Changing an antibody against a Giardia Sm domain

A phenylalanine sits on one strand of the target, close to a valine and two acidic residues, so that oily and charged surfaces lie side by side. The target is an Sm domain-containing protein from Giardia intestinalis, possibly just one domain of it, and the binder is an antibody Fv.

Target sequence: MLQKEHLSSLIGSRVELIFTTGDKLMGTIEATDEYENILLTDVSVDNESFDRVLLSATKVTCYKVF

Starting design: VH: EVQLVQSGAEVKKPGESLRISCKGSGYKFKLYLIEWVRQMPGKGLEWMGDIILIADLITYSPSFQGHVTISADKSISTAYLQWSSLKASDTAMYYCARNPPVGDHRPGYWGQGTLVTVSS VL: DIVMTQTPLSLPVTPGEPASISCKSSQSLYNDDFGLEFLTWYLQKPGQSPQLLIYWASDRASGVPDRFSGSGSGTDFTLKISRVEAEDVGVYYCQNTLPGSHTFGQGTKLEIK

Predicted starting complex, target first:
């Protein structure tokens, strides 16, 4: 689980998020809110691309910054 | 082609259990959320809850919390809606939907609906 | 829960004429962290599953004709049909789509006079 202040410090960063399910998602953090929702752009997951994805970080176990 | 195919109509008695299904195909199932929506005969749409599949994050409407269970089996691209004890008031059409909160240019898709009839 | 109120509940229209449907929410659907209005519109044609028309208040879903447009912000939203066609008959629903709550309006039945 990520802290709000840490998430906001990553705005603009390209990240790979790893969920509690073991699934991975890469994207650029565009915005976050106080409820741990993250808006990502240029998202890549399982070789699929999405322009924008809104998801909850409450189930993220770890991440990599690029 | 993207499809959401729901299980067939059910006729049940009060107190019985039931699980209905929604199978997604033609897209990567785990990348989307699945919503469940009830439509009672002659009435409007009611949001029951959803599951964000990549996170296994389930949210229920307060009106349905504790009455239904939402789940999924991602290995077979299937979401479920389940009752442990049906009531006559559960008689309705039930839809699953995949909507665009993931991938903003993708079309929304709805299943064909599952009619559940609970007769006393 | 956020209450969604649609007006009118019944909307008889002459083909070729414009139509307008109002949706009001009990709380703002604007999220200033994301800059998005979390309001979605659907059409349910007779005997069919609902279909998505508009998301984020004003973005038209793929395949939806440009005679459909959404506008509004905060608590007040509008769906407009510039020229109603016979195929537009059905029930229109607005939906709050803020994370964690996805309540629907009561529906607006559009029918041909």
């Amino acid at each position: 689980m990520l802290q709000k202040e840490h998430l906001s410090s990553l705005i603009g960063s390209r990240v790979e998020l790893i969920f509690t399910t073991g699934d991975k998602l890469m994207g650029t953090i565009e915005a976050t809110d106080e409820y741990e929702n993250i808006l990502l752009t240029d998202v890549s997951v399982d070789n699929e691309s999405f322009d924008r994805v809104l998801l909850s970080a409450t189930k993220v176990t770890c991440y990599k910054v690029f | 082609e993207v499809q959401l195919v729901q299980s067939g109509a059910e006729v049940k008695k009060p107190g019985e259990s039931l699980r209905i299904s929604c199978k997604g195909s033609g897209y990567k199932f785990k990348l989307y959320l699945i919503e469940w929506v009830r439509q009672m005969p002659g009435k409007g749409l009611e949001w029951m809850g959803d599951i964000i599949l990549i996170a296994d994050l389930i949210t229920y409407s307060p009106s349905f919390q504790g009455h239904v269970t939402i789940s999924a089996d991602k290995s077979i691209s299937t979401a479920y809606l389940q009752w442990s004890s049906l009531k006559a008031s559960d008689t309705a059409m039930y839809y699953c939907a995949r909507n665009p909160p993931v991938g903003d240019h993708r079309p929304g898709y709805w299943g064909q609906g599952t009619l559940v009839t609970v007769s006393s | 829960d956020i209450v969604m109120t649609q007006t009118p509940l019944s909307l008889p229209v002459t083909p070729g004429e414009p139509a307008s449907i109002s949706c009001k929410s009990s709380q703002s659907l604007y999220n200033d962290d994301f800059g998005l209005e979390f309001l979605t519109w659907y059409l349910q044609k007779p005997g069919q599953s609902p279909q998505l028309l508009i998301y984020w208040a004003s973005d038209r879903a793929s395949g939806v004709p440009d005679r459909f447009s959404g506008s509004g912000s905060g608590t007040d939203f509008t769906l407009k049909i510039s020229r109603v066609e016979a195929e537009d008959v059905g029930v229109y629903y607005c939906q709050n789509t803020l994370p964690g709550s996805h309540t629907f309006g009561q529906g607006t039945k559009l029918e041909i006079k």

Nothing here is measured in a lab: structures and outcomes alike are computed predictions. Numbering runs sequentially along each chain and follows no antibody scheme. Each mutant is made from the working design, the best one so far.

Is the mutant with heavy-chain V102->E and light-chain F34->L predicted to bind better than the starting design, worse, or the same? About the same, so neither change is kept. In CDR-H3, the valine only grazes target R52 and V53, while the glutamate rests against target L54. In CDR-L1, the smaller leucine keeps target A31, T32, D33 and L54 but gives up N37 and L39. Light-chain L36 picks up target L39, which may compensate.

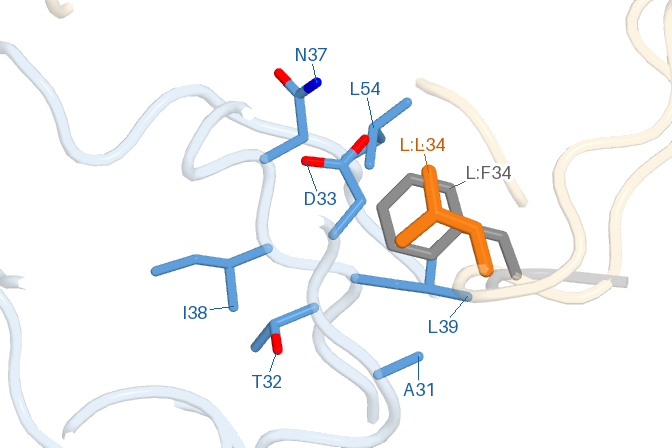
Light-chain F34->L, with the old side chain gray, the new one orange, and target residues including A31, T32, D33 and L54 blue. Here and below, any dashes link polar atoms that lie close in one sampled model; the discussion ignores those that don't recur across predictions.

Do heavy-chain I54->L and light-chain F34->L make predicted binding less effective? No, more effective, and this becomes the working design. In CDR-H2, the leucine keeps target F19, D23 and the backbone hydrogen bond to T21, trading L25 for V45. Light-chain W56 gains target R52, although two heavy-chain salt bridges disappear. The light-chain leucine makes the same contacts as in the previous mutant, so the different branching at heavy-chain 54 may matter, but no mutant isolates it.

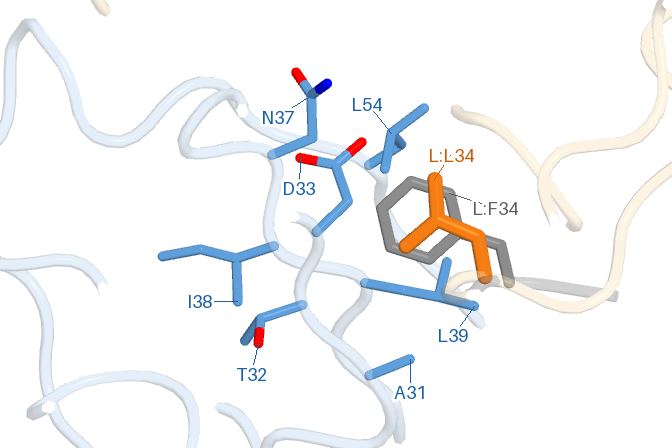
Light-chain F34->L beside target A31, T32, D33, N37, L39 and L54.

Is predicted binding impaired by heavy-chain K28->R with light-chain P99->L? Yes, impaired, and both are dropped. In CDR-H1, arginine keeps the lysine's salt bridge to target D46 but loses the hydrogen bond to that residue's backbone and the contact with target E48. In CDR-L3, the proline lies against target N37, which the leucine only brushes. Either loss could be responsible.

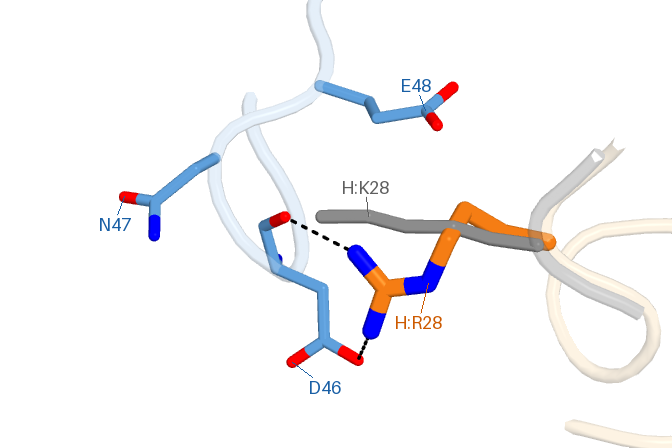
Heavy-chain K28->R beside target D46, N47 and E48.

With heavy-chain K28->A and light-chain D33->I, is predicted binding better, worse, or the same? Far worse, so the working design stands. Alanine lacks the reach and charge with which the lysine holds target D46, and isoleucine puts an oily group where the light-chain aspartate meets target D33. The complex cannot be modelled reliably, so the new contacts are unknown.

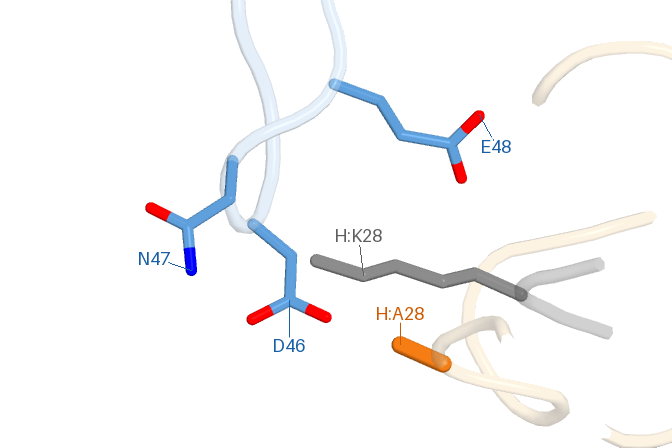
Heavy-chain K28->A with target D46, N47 and E48.

Do heavy-chain L54->Y and light-chain D33->Y render the modelled binder less effective? Yes, less effective, and neither is kept. The heavy-chain tyrosine touches target F19, T21 and K59, but loses D23, V45 and the backbone hydrogen bond to T21, perhaps because its ring is too bulky for the leucine's place. The light-chain tyrosine adds target E34, while heavy-chain K28 loses its hydrogen bond to target D46.

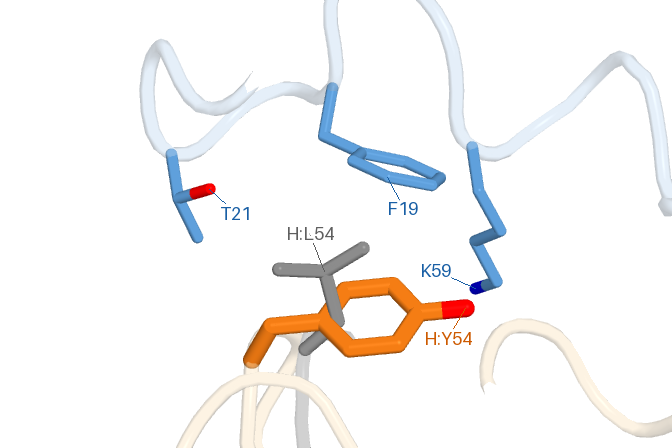
Heavy-chain L54->Y near target F19, T21 and K59, with the old binder laid onto the new pose.

Is predicted binding impaired by heavy-chain L57->Y? No, it is roughly preserved, and the leucine stays. This CDR-H2 leucine skims target S56, T58 and K59, whereas tyrosine settles against K59. A ring can lie along a lysine's carbon chain, but that contact seems to add little here.

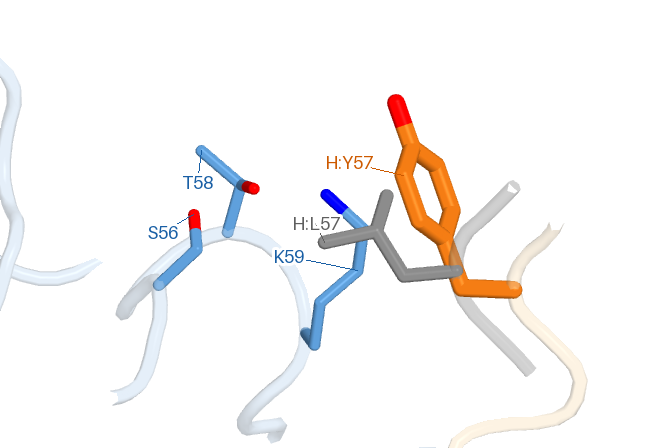
Heavy-chain L57->Y beside target S56, T58 and K59.

Do heavy-chain K30->R, L31->I and V102->G leave predicted binding better, worse, or the same? Better, and all three are carried forward. Arginine forms salt bridges to target D23 and D46, where lysine bridges only to D23. Isoleucine keeps target V45, E48 and F50, and neighbouring heavy-chain Y32 gains a hydrogen bond to target E48.

Glycine largely gives up the valine's contact with target L54, but heavy-chain G103 now bonds to that residue backbone to backbone, and heavy-chain D104 leans on it. Removing a side chain may let CDR-H3 approach the strand, though heavy-chain R106 loses target S49 and F50. The credit belongs to the three changes together.

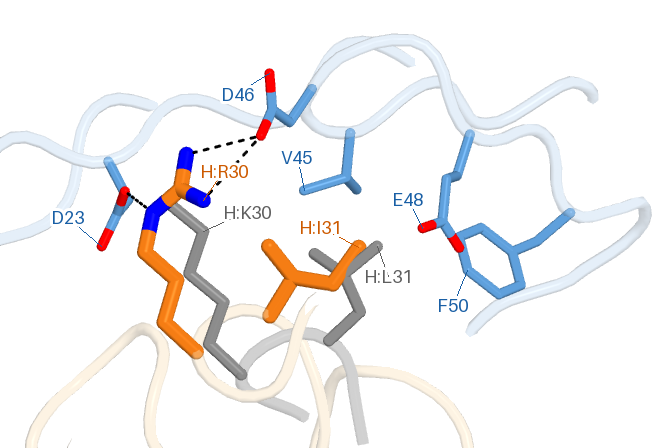
Heavy-chain L31->I and K30->R beside target D23, V45, D46, E48 and F50.

Do heavy-chain G102->K and H105->N make predicted binding less effective? Yes, less effective, so both are discarded. The lysine reaches target L54, but heavy-chain G103 loses its backbone bond there and heavy-chain D104 its contact. This fits the idea that a side chain at 102 holds the loop off the strand. Neither residue at heavy-chain 105 engages the target consistently.

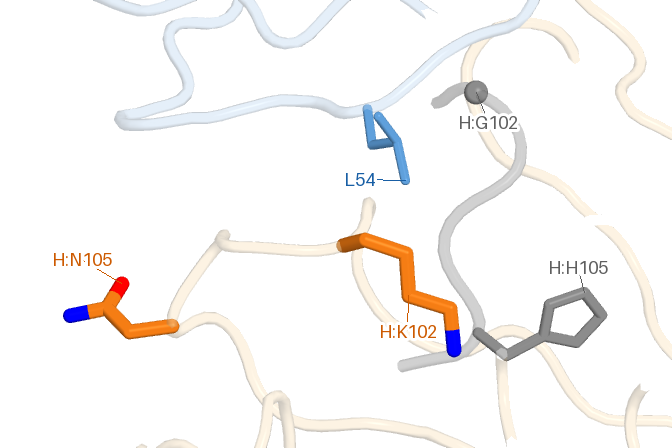
Heavy-chain G102->K and H105->N with target L54, the old binder laid onto the new pose.

Is predicted binding impaired by heavy-chain Y32->R and R106->Q together with light-chain W56->L? Yes, severely, and none is kept. The tyrosine's hydrogen bond to target E48 goes, along with most of its contact with F50. Target R52 loses its backbone hydrogen bond from the arginine and the broad face of the CDR-L2 tryptophan. All three replacements hardly reach the target, and heavy-chain K28 lets go of target D46, so the damage cannot be pinned on one change.

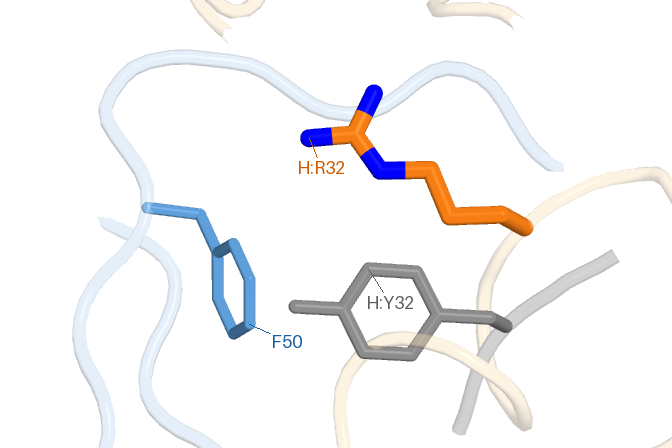
Heavy-chain Y32->R near target F50, with the old binder laid onto the new pose.

Is the heavy-chain A55->S mutant expected to bind better, worse, or the same? Better, and it becomes the working design. Serine keeps the alanine's contact with target K59 and adds F19. Elsewhere, heavy-chain D104 gains a backbone-to-backbone bond with target L54, while heavy-chain R30 loses its bridge to target D46. The new hydroxyl shows no hydrogen bond to the target, so the gain may come from a closer fit.

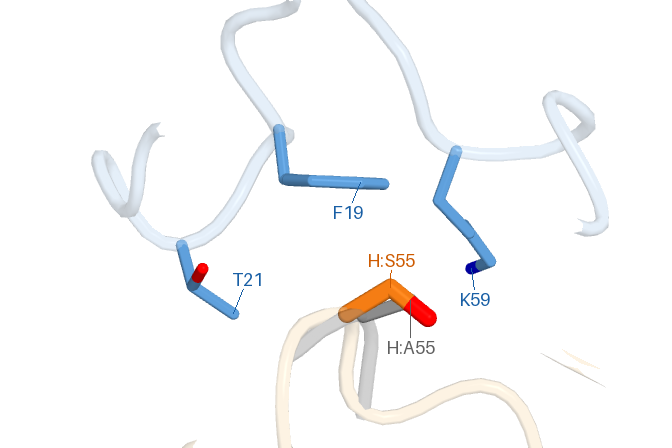
Heavy-chain A55->S beside target F19, T21 and K59.

Do heavy-chain S55->A and D104->S render the modelled binder less effective? No, about equally effective, and the working design is unchanged. Returning to alanine gives up target F19. Serine at 104 hydrogen bonds to the backbone of target L54 without the aspartate's close packing. Since alanine alone is the poorer choice at 55, the second change may offset it.

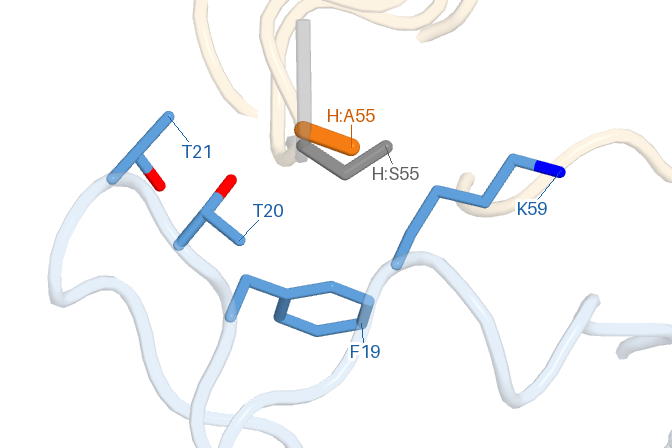
Heavy-chain S55->A beside target F19, T20, T21 and K59.

Is predicted binding impaired by light-chain D33->L and F38->L? Yes, impaired, and both are dropped. Leucine at 33 reaches beyond target D33 to A31, T32, N37 and L54, but leucine at 38 loses the ring's hold on target L54. The binder shifts, breaking the salt bridge from heavy-chain K28 to target D46 and the hydrogen bond from heavy-chain Y32 to target E48. New contacts in one loop can evidently come with losses in another.

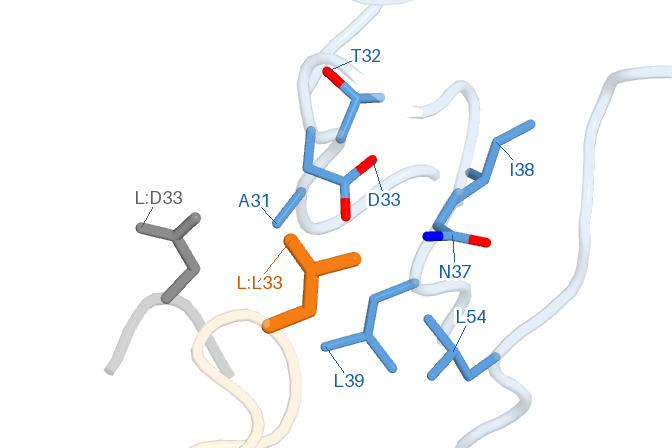
Light-chain D33->L near target A31, T32, D33, N37 and L54, with the old binder laid onto the new pose.

Does heavy-chain I31->R make predicted binding better, worse, or the same? Worse, so isoleucine stays. Arginine retains target V45 and forms a salt bridge with D23, but leaves E48 and F50, and heavy-chain K28 loses its hydrogen bond to target D46. Despite the acids nearby, this position seems to suit a branched, oily side chain.

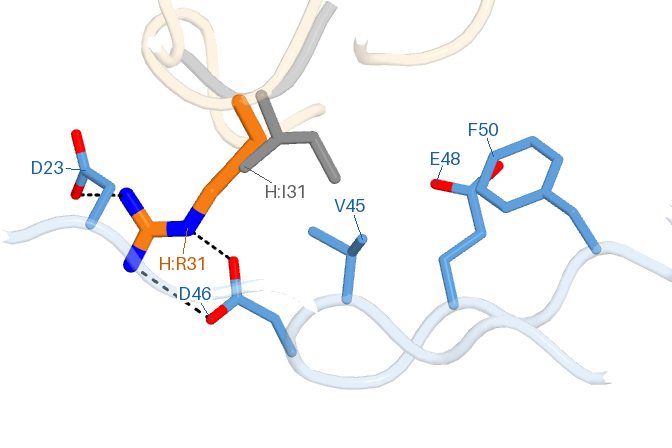
Heavy-chain I31->R beside target D23, V45, D46, E48 and F50.

Do heavy-chain I52->M and light-chain L98->I make predicted binding less effective? No, more effective, and both join the working design. The heavy-chain isoleucine only grazes target S56, and neither its replacement nor either residue at light-chain 98 holds a lasting contact. Heavy-chain L54 regains target V45, while heavy-chain D104 loses its backbone bond. These contacts do not explain the gain.

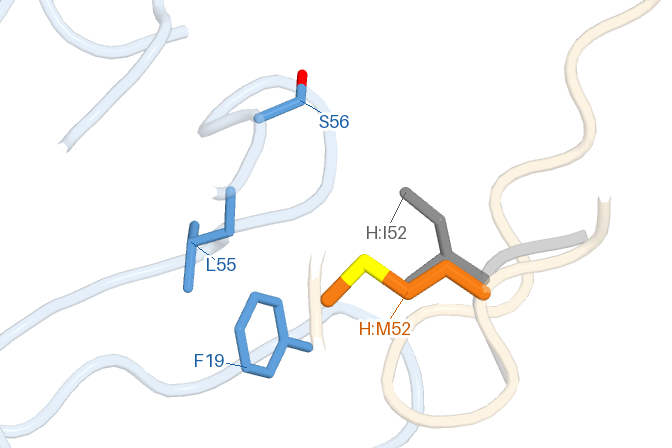
Heavy-chain I52->M with target F19, L55 and S56.

Is predicted binding impaired by heavy-chain L54->N? Yes, impaired, and leucine is retained. Asparagine keeps target F19 and makes backbone hydrogen bonds with T20 and T21, but gives up D23, L25 and V45. Heavy-chain K28 and I31 also lose target E48. Added polar bonds apparently cannot replace the leucine's hydrophobic fit.

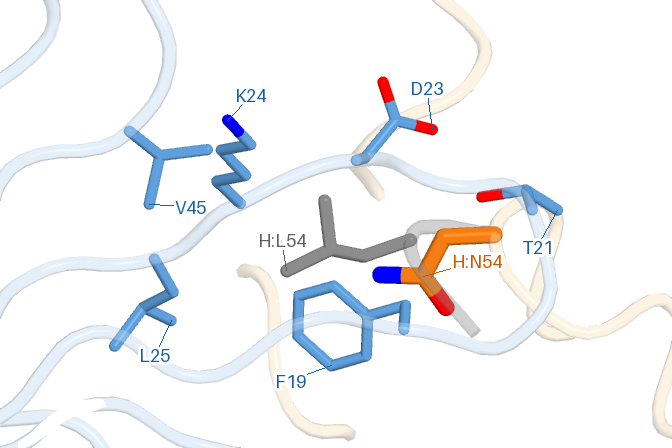
Heavy-chain L54->N beside target F19, T21, D23, L25 and V45.

Is the light-chain D32->S mutant predicted to bind better, worse, or the same? About the same, and the change is not kept. Neither side chain stays in touch with the target from this CDR-L1 position, which probably explains why removing the charge matters little.

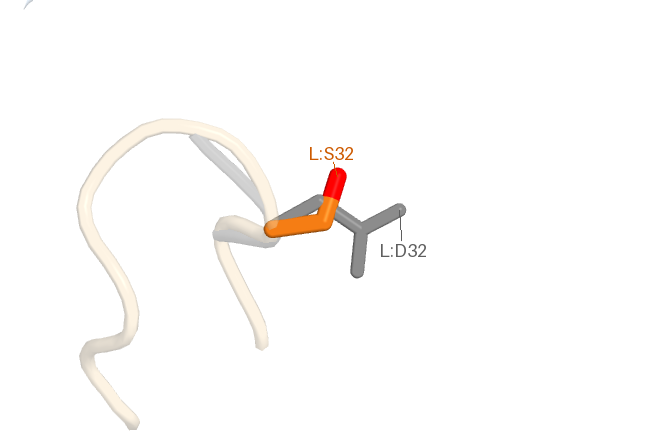
Light-chain D32->S, with no target residue close enough to be drawn.

The best design overall carries heavy-chain K30->R, L31->I, I52->M, I54->L, A55->S and V102->G, with light-chain F34->L and L98->I. It is predicted to bind far better than the start, and its interface is modelled with confidence.

Final design: VH: EVQLVQSGAEVKKPGESLRISCKGSGYKFRIYLIEWVRQMPGKGLEWMGDIMLLSDLITYSPSFQGHVTISADKSISTAYLQWSSLKASDTAMYYCARNPPGGDHRPGYWGQGTLVTVSS VL: DIVMTQTPLSLPVTPGEPASISCKSSQSLYNDDLGLEFLTWYLQKPGQSPQLLIYWASDRASGVPDRFSGSGSGTDFTLKISRVEAEDVGVYYCQNTIPGSHTFGQGTKLEIK

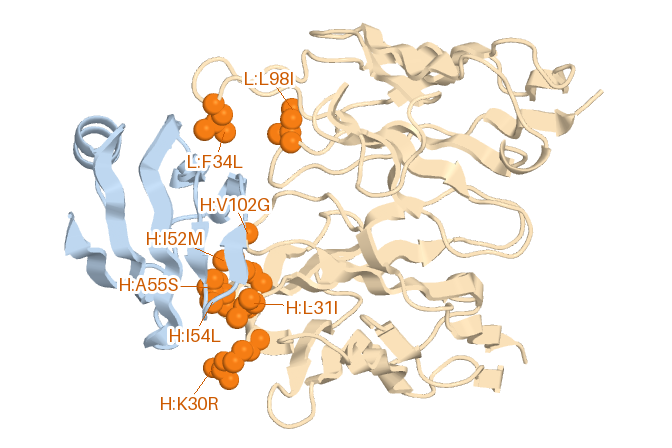
The whole final complex, with the target pale blue, the binder pale orange, and side chains that differ from the start as orange spheres.

Against this target, the predictions favor positive side chains at heavy-chain 28 and 30, facing target D46 and D23, with lysine at 28 also bonding to the backbone. They favor branched, oily residues at heavy-chain 31, against target V45 and F50, and at heavy-chain 54, where leucine meets target F19, L25 and V45. A small serine suits heavy-chain 55. Glycine at heavy-chain 102 appears to let CDR-H3 pair with the backbone of target L54.

On the less direct evidence of combined changes, the predictions also favor keeping heavy-chain Y32 at target E48 and F50, heavy-chain R106 and light-chain W56 at target R52, and light-chain F38 at target L54. They disfavor shrinking those aromatic residues, placing larger, oilier residues at light-chain 33, using tyrosine or asparagine at heavy-chain 54, and trading the hydrophobic fit of heavy-chain 31 for a salt bridge.